Changing a minibinder against an oomycete glutathione S-transferase

The target is a glutathione S-transferase from Oomycota, possibly a single domain of the protein. Its site combines helices rich in methionine and other hydrophobic residues with loops carrying aromatic and charged side chains.

Target sequence: MAHLPFSSLLAMPQLKLTYFTHPGRAEITRLAFTAAGISFEDERVTNFPALKPTLPLGQLPVLTVDGAEYPQSMAIARYAARVGGFYPSDPLQALKVDMVVDTLQDLAGPIMEIMMRTPDEKEKAEKTKVVEETTLPRVFGFIESRIEGKFLLGEELSLADLYVFNIHSYVVLRLFPTYDFSAYPKIAAIVGHVKLLPRIAAYIAKKP

Starting binder, 76 residues: SGEEELLLDIDELHRYAEAVKDAGEDPDFVVTVAPEDDQDNGTTLKLTLKQLEDLVTFVANLGGNQYVFRIREVEK

Co-folded model of the target and the binder:
Amino acid sequence: MAHLPFSSLLAMPQLKLTYFTHPGRAEITRLAFTAAGISFEDERVTNFPALKPTLPLGQLPVLTVDGAEYPQSMAIARYAARVGGFYPSDPLQALKVDMVVDTLQDLAGPIMEIMMRTPDEKEKAEKTKVVEETTLPRVFGFIESRIEGKFLLGEELSLADLYVFNIHSYVVLRLFPTYDFSAYPKIAAIVGHVKLLPRIAAYIAKKP
Amino acid sequence: SGEEELLLDIDELHRYAEAVKDAGEDPDFVVTVAPEDDQDNGTTLKLTLKQLEDLVTFVANLGGNQYVFRIREVEK
Repeated sequence: MAHLPFSSLLAMPQLKLTYFTHPGRAEITRLAFTAAGISFEDERVTNFPALKPTLPLGQLPVLTVDGAEYPQSMAIARYAARVGGFYPSDPLQALKVDMVVDTLQDLAGPIMEIMMRTPDEKEKAEKTKVVEETTLPRVFGFIESRIEGKFLLGEELSLADLYVFNIHSYVVLRLFPTYDFSAYPKIAAIVGHVKLLPRIAAYIAKKP
Repeated sequence: SGEEELLLDIDELHRYAEAVKDAGEDPDFVVTVAPEDDQDNGTTLKLTLKQLEDLVTFVANLGGNQYVFRIREVEK
């Protein structure tokens, strides 16, 4: 049986990303495809109850590749980054990318505790202050110390840089609007550089 | 109505919040959040629509598919 060479994949498959209107779990994939200049159908769901039973895990986002459906937002994001050239093939470089992505995911536990398990507004404010004084410095201080240049890996954009931008723009600014990032000038620079990428800037300008 | 309680996962909750906003409504909500595998260990929150949107946006961004949400609309 003849093996199809990888070069036959230079023609991009038909791509459709299915999610809701808000950024949420799909936004990192939108950013990755957009930064890469990869065309995809951005399907914004309006009738989820009718759609839900047709989905592989009853969940969104789903990426459809030439008619086949794939769930799991970070698997999808890594696919978009690989196709877009933002995920390194070198194992050590990939480890550095995944290290940053996974470290940012460590924000989830404290944020979920505040958002979902803390009904009292005074206690919520106290927990928010603790996160600002401990978790944010630990997470962002570590990431700051590992940035090698303009971007995490030096001069080349990676999925980690896009995810830093995504978490900063859609989580940190929303939950910790007065948190001072001046202690993390390299992270701040990454956010700025991502914002100024031509396709990202155009994408941001079109958002409602 | 504020008498009916819906049991939703994170994606259903996300769509519900969008639908309320799209309808131009601005109710308050009572939401009980519990792990899917430990539904007796719920926490009850009173949220505005803005706070509900923030919850689904932030939880959705960081994951939240291991939780279920019991939600009803209430008078402000």

Every structure and outcome here is a computed prediction, and none is an experimental measurement.

At the start, the binder's first helix lies against target F20, H22 and F48. Its second helix meets target A108, I111, M115, V171 and L175, while its strands cover target M116 and P119. Each variant is built on the best design so far, called the baseline, and compared with it.

The change N41H is predicted to weaken binding. In a binder loop, N41 makes a backbone hydrogen bond to target R117, whereas histidine finds no lasting contact. Binder V33 and T43 also lose their hydrogen bonds to R117, which suggests that the asparagine helps shape this region. N41 stays.

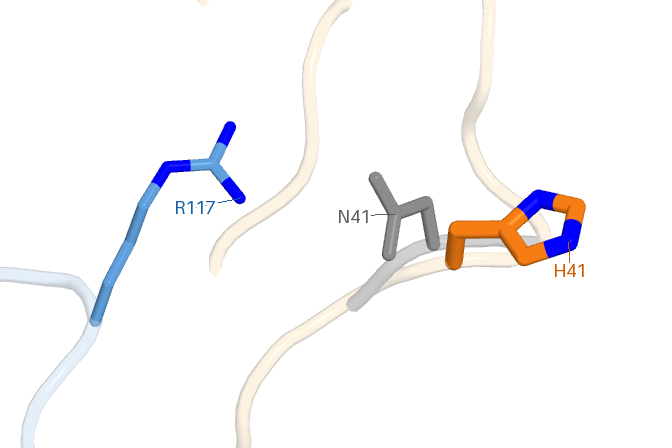
N41H beside target R117, with the old side chain in gray, the new one in orange and the target in blue. The close-ups each come from a single predicted structure, whose polar contacts are dashed; a bond that most other predictions lack is treated as absent in the text.

D54W, in the second helix, comes out behind in the prediction. The aspartate forms a salt bridge with target R174, which tryptophan trades for packing against target M115, R174 and L175. Binder E18 also loses its hydrogen bonds to the backbone of target T21 and H22. The added bulk apparently fails to repay these polar losses, and the change is dropped.

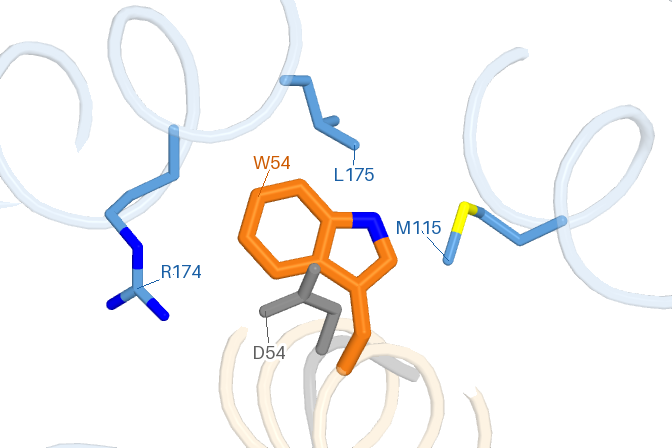
D54W with target M115, R174 and L175.

H14Y+L62M is predicted to bind better. In the first helix, H14 touches target Y19 and F20 and hydrogen-bonds to H22, while tyrosine only rests against H22. In the second helix, methionine keeps leucine's contact with target A108 and exchanges I111 for L107, I167 and V171, perhaps because a flexible chain fits this hydrophobic patch more easily.

The binder also shifts. Its D9 and D11 lose their salt bridges, its E36 pairs with target K52, and its Q51 hydrogen-bonds to target E121. Neither change can be credited alone, and both enter the baseline.

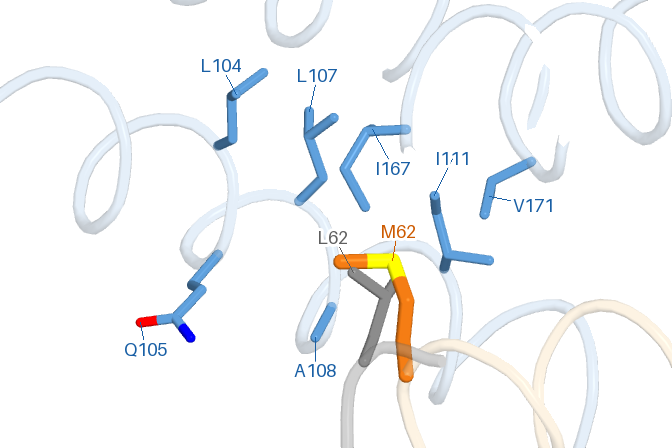
L62M among target L107, A108, I111, I167 and V171.

With A60I, the design comes out ahead in the prediction. This second-helix position already hydrogen-bonds through its backbone to target Y19 and R25. Isoleucine preserves those bonds and adds packing against target H22 and G24, plausibly filling space that alanine leaves empty. Although binder M62 loses touch with target I167, the change is kept.

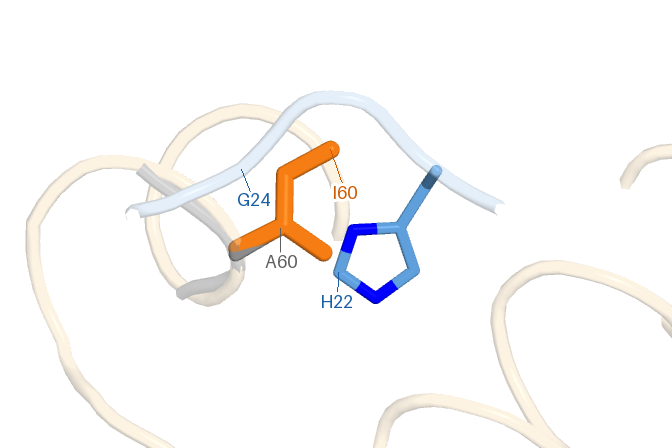
A60I next to target H22 and G24.

D9I+M62Y is predicted to bind far worse. In the baseline, binder loop residue D9 only grazes target F48 and P49, while M62 nestles against target Q105, L107, A108 and V171. The variant cannot be placed reliably, so there are no new contacts to interpret. A rigid tyrosine ring may not fit where methionine does, but D9I could also contribute. Both are discarded.

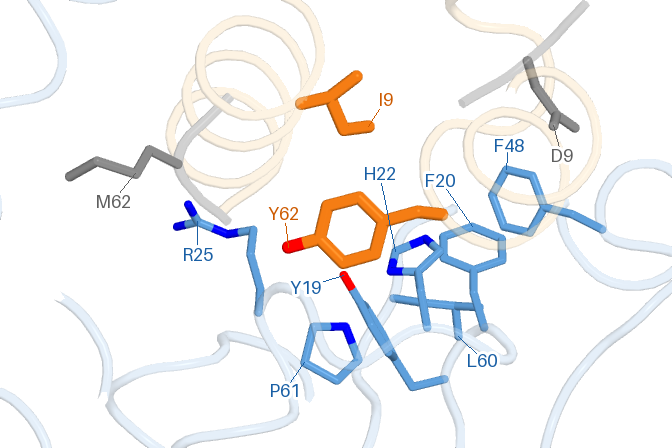
D9I+M62Y overlaid on the baseline pose, with target residues including Y19, F20, R25 and F48.

N61H+M62T falls far behind in the prediction. At binder position 61, histidine keeps asparagine's contact with target V171 and adds G24 and Y170. Next door, threonine retains only target A108 of methionine's partners and lacks its backbone hydrogen bond to target R25. A short, polar side chain probably underfills the patch, though this pair cannot separate the two effects. The baseline stands.

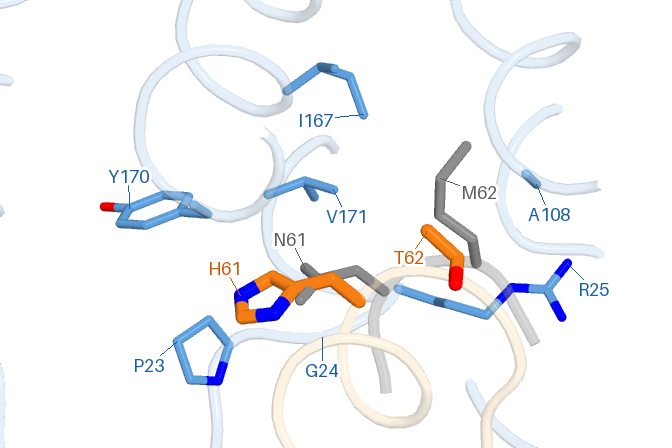
N61H+M62T near target G24, R25, A108, Y170 and V171.

T57W+N61T, both in the second helix, is predicted to weaken binding. Tryptophan keeps threonine's contact with target R174 but swaps L175 for P23, and the new T61 touches target V171 as asparagine does. Binder D54 gains a salt bridge to target R174 while leaving target M115. These mixed contacts do not clearly explain the result, and neither change is kept.

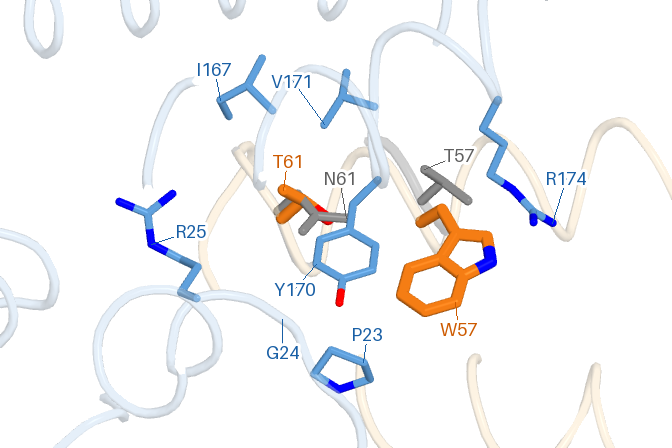
T57W+N61T with target P23, V171 and R174.

For L45D+I60Q+N61G, predicted binding is much worse. On the binder's third strand, aspartate gives up leucine's packing against target M116 and forms a salt bridge with target K124. Glutamine at 60 hydrogen-bonds to target H22 but loses the backbone bond to target Y19, and glycine at 61 hardly reaches the target.

The binder shifts, breaking its links to target K52 through E36 and to target E121 through Q51, although its D9 now pairs with K52. Lost hydrophobic packing and a helix loosened by glycine are both plausible causes. All three changes are rejected.

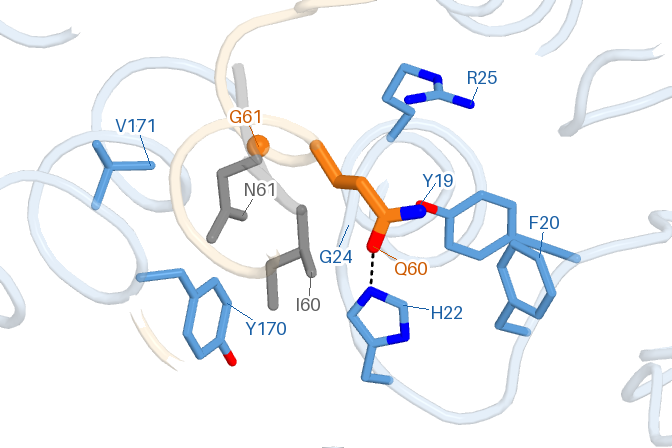
I60Q and N61G beside target Y19, H22, G24, R25 and V171.

D11E leaves predicted binding about the same. In the first helix, aspartate lies against target F20. The longer glutamate keeps that contact and adds hydrogen bonds to target T21. Such bonds may do little more than replace bonds to water, and D11 remains.

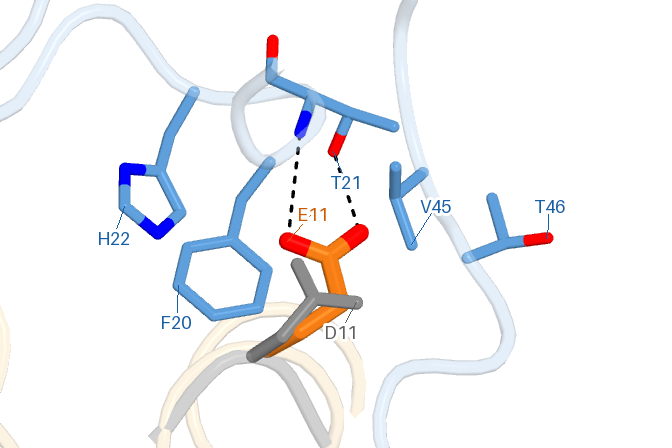
D11E with target F20 and T21.

D9N+P35D+G63M is predicted to strengthen binding. Binder position 9 still only brushes target F48 and P49, and position 35, in the second strand, has no lasting contact before or after. In the loop following the second helix, G63 scarcely meets target R25, whereas methionine packs against target M112 and M116. Binder T43 also gains target M116, and binder F58 gains target L175. The new hydrophobic packing is the likeliest explanation, but G63M is not tested alone. All three join the baseline.

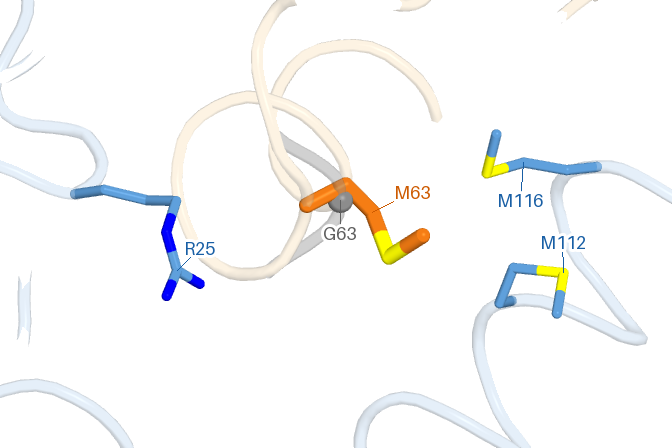
G63M with target R25, M112 and M116.

L45H comes out level with the baseline in the prediction. Like leucine, histidine rests on target M116 and P119, and it adds contact with R117 and a hydrogen bond to the M116 backbone. Binder T43 loses its own contact with M116, possibly offsetting the gain. Leucine is retained.

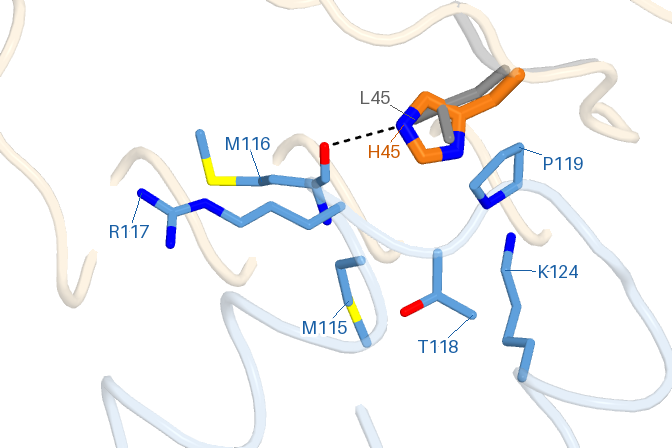
L45H beside target M116, R117 and P119.

E36Y+L55W is predicted to weaken binding greatly. Tyrosine in the binder loop still touches target K52 but cannot form glutamate's salt bridge. In the second helix, L55 contacts target M115, and tryptophan adds M116 and a hydrogen bond to the M115 backbone. Meanwhile, binder T43 loses target M116, R117 and P119. The large ring may push that strand away, the missing charge pair may matter, or both. Neither change is adopted.

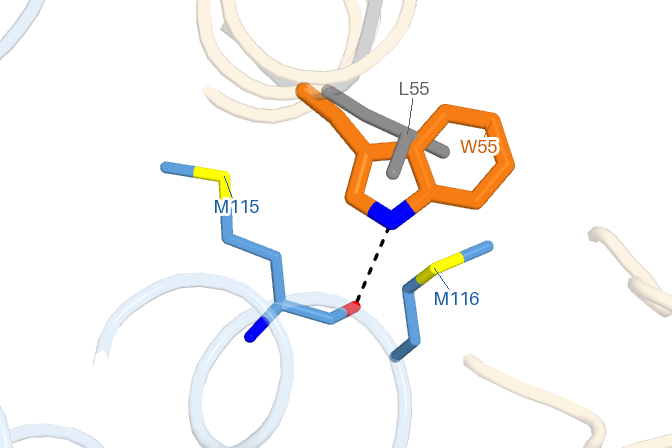
L55W with target M115 and M116.

Y14L+L55R comes out far behind in the prediction. In the baseline, Y14 lies against target H22 and L55 against target M115, but the variant has no dependable placement to compare. Removing an aromatic ring and putting a charge beside a methionine could each be costly. The baseline is unchanged.

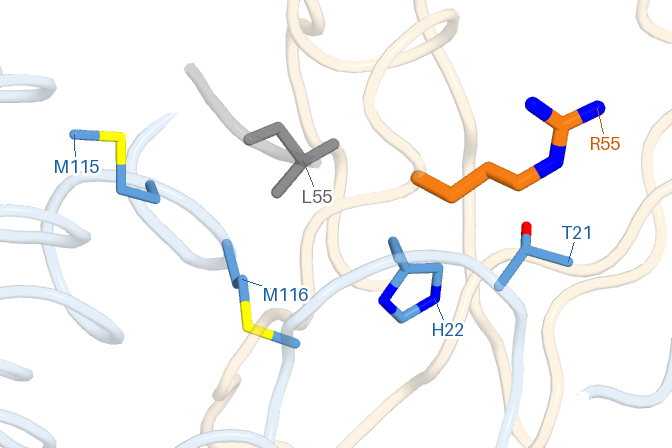
L55R overlaid on the baseline pose, with target T21, H22, M115 and M116.

D11Y+D54W+T57Y is predicted to bind much worse. Binder Y11 keeps target F20 and adds T46, while W54 keeps target M115 but loses L175. Binder Y57 also leaves L175, hydrogen-bonding to target R174 and the Y170 backbone, and binder M63 loses target M116. Three large rings may disturb the existing hydrophobic fit, though no single one can be blamed. The variant is set aside.

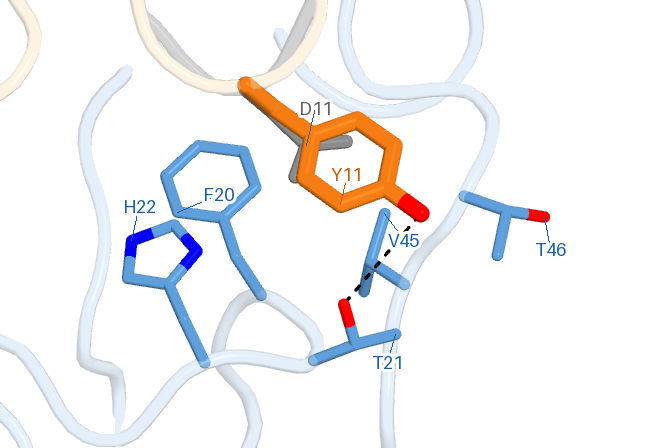
D11Y near target F20, T21 and T46.

N61H alone makes essentially no difference to predicted binding. Histidine again adds target G24 and Y170 to asparagine's contact with V171, and N61 stays. This points to M62T as the main liability in the earlier N61H+M62T pair, with the caution that the baseline has changed in between.

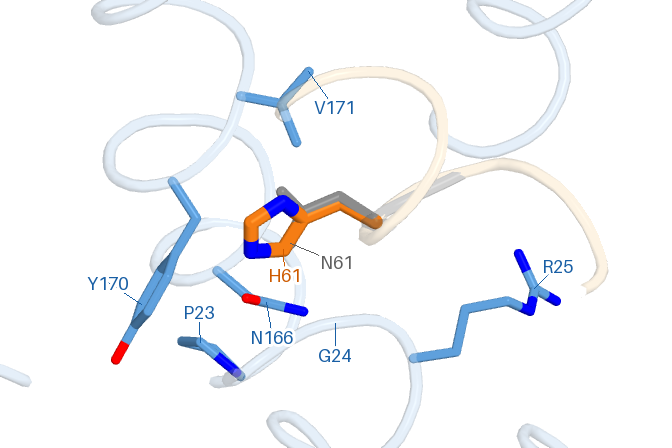
N61H with target G24, Y170 and V171.

The best design carries D9N+H14Y+P35D+A60I+L62M+G63M. It is predicted to bind far better than the start, and its interface is modelled with confidence.

Final sequence: SGEEELLLNIDELYRYAEAVKDAGEDPDFVVTVADEDDQDNGTTLKLTLKQLEDLVTFVINMMGNQYVFRIREVEK

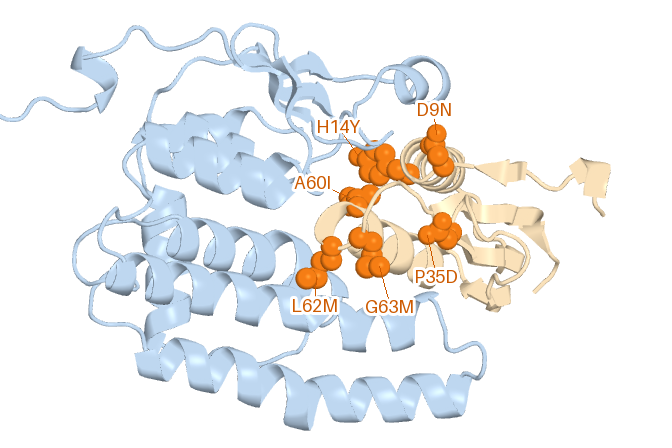
The final complex, with the target in pale blue, the binder in pale orange and side chains that differ from the start as orange spheres.

Against this target, the predictions favor a hydrophobic interface built around the binder's second helix and the loop after it. Binder F58 sits among target A108, I111, M112, M115, M116 and L175. Around it, the favored design has isoleucine at 60 against target H22 and G24, and flexible methionines at 62 and 63, reaching target L107, A108 and V171 and target M112 and M116 respectively. Binder T43, L45, L55 and Y67 cover the region of target M115 and M116, with histidine also tolerated at 45. Polar support comes from an acidic side chain at 36 facing target K52, glutamine at 51 facing target E121, and backbone hydrogen bonds from 60 and 62.

The predictions disfavor histidine at binder position 41 and tryptophan at 54. They also disfavor combinations that put threonine or tyrosine at 62, large side chains at 55 or 57, or polar replacements at 45 and 60 alongside glycine at 61. Extra contacts from glutamate at 11 or histidine at 61 bring no predicted gain, so the better prospect is to fill hydrophobic space while preserving the packing around it.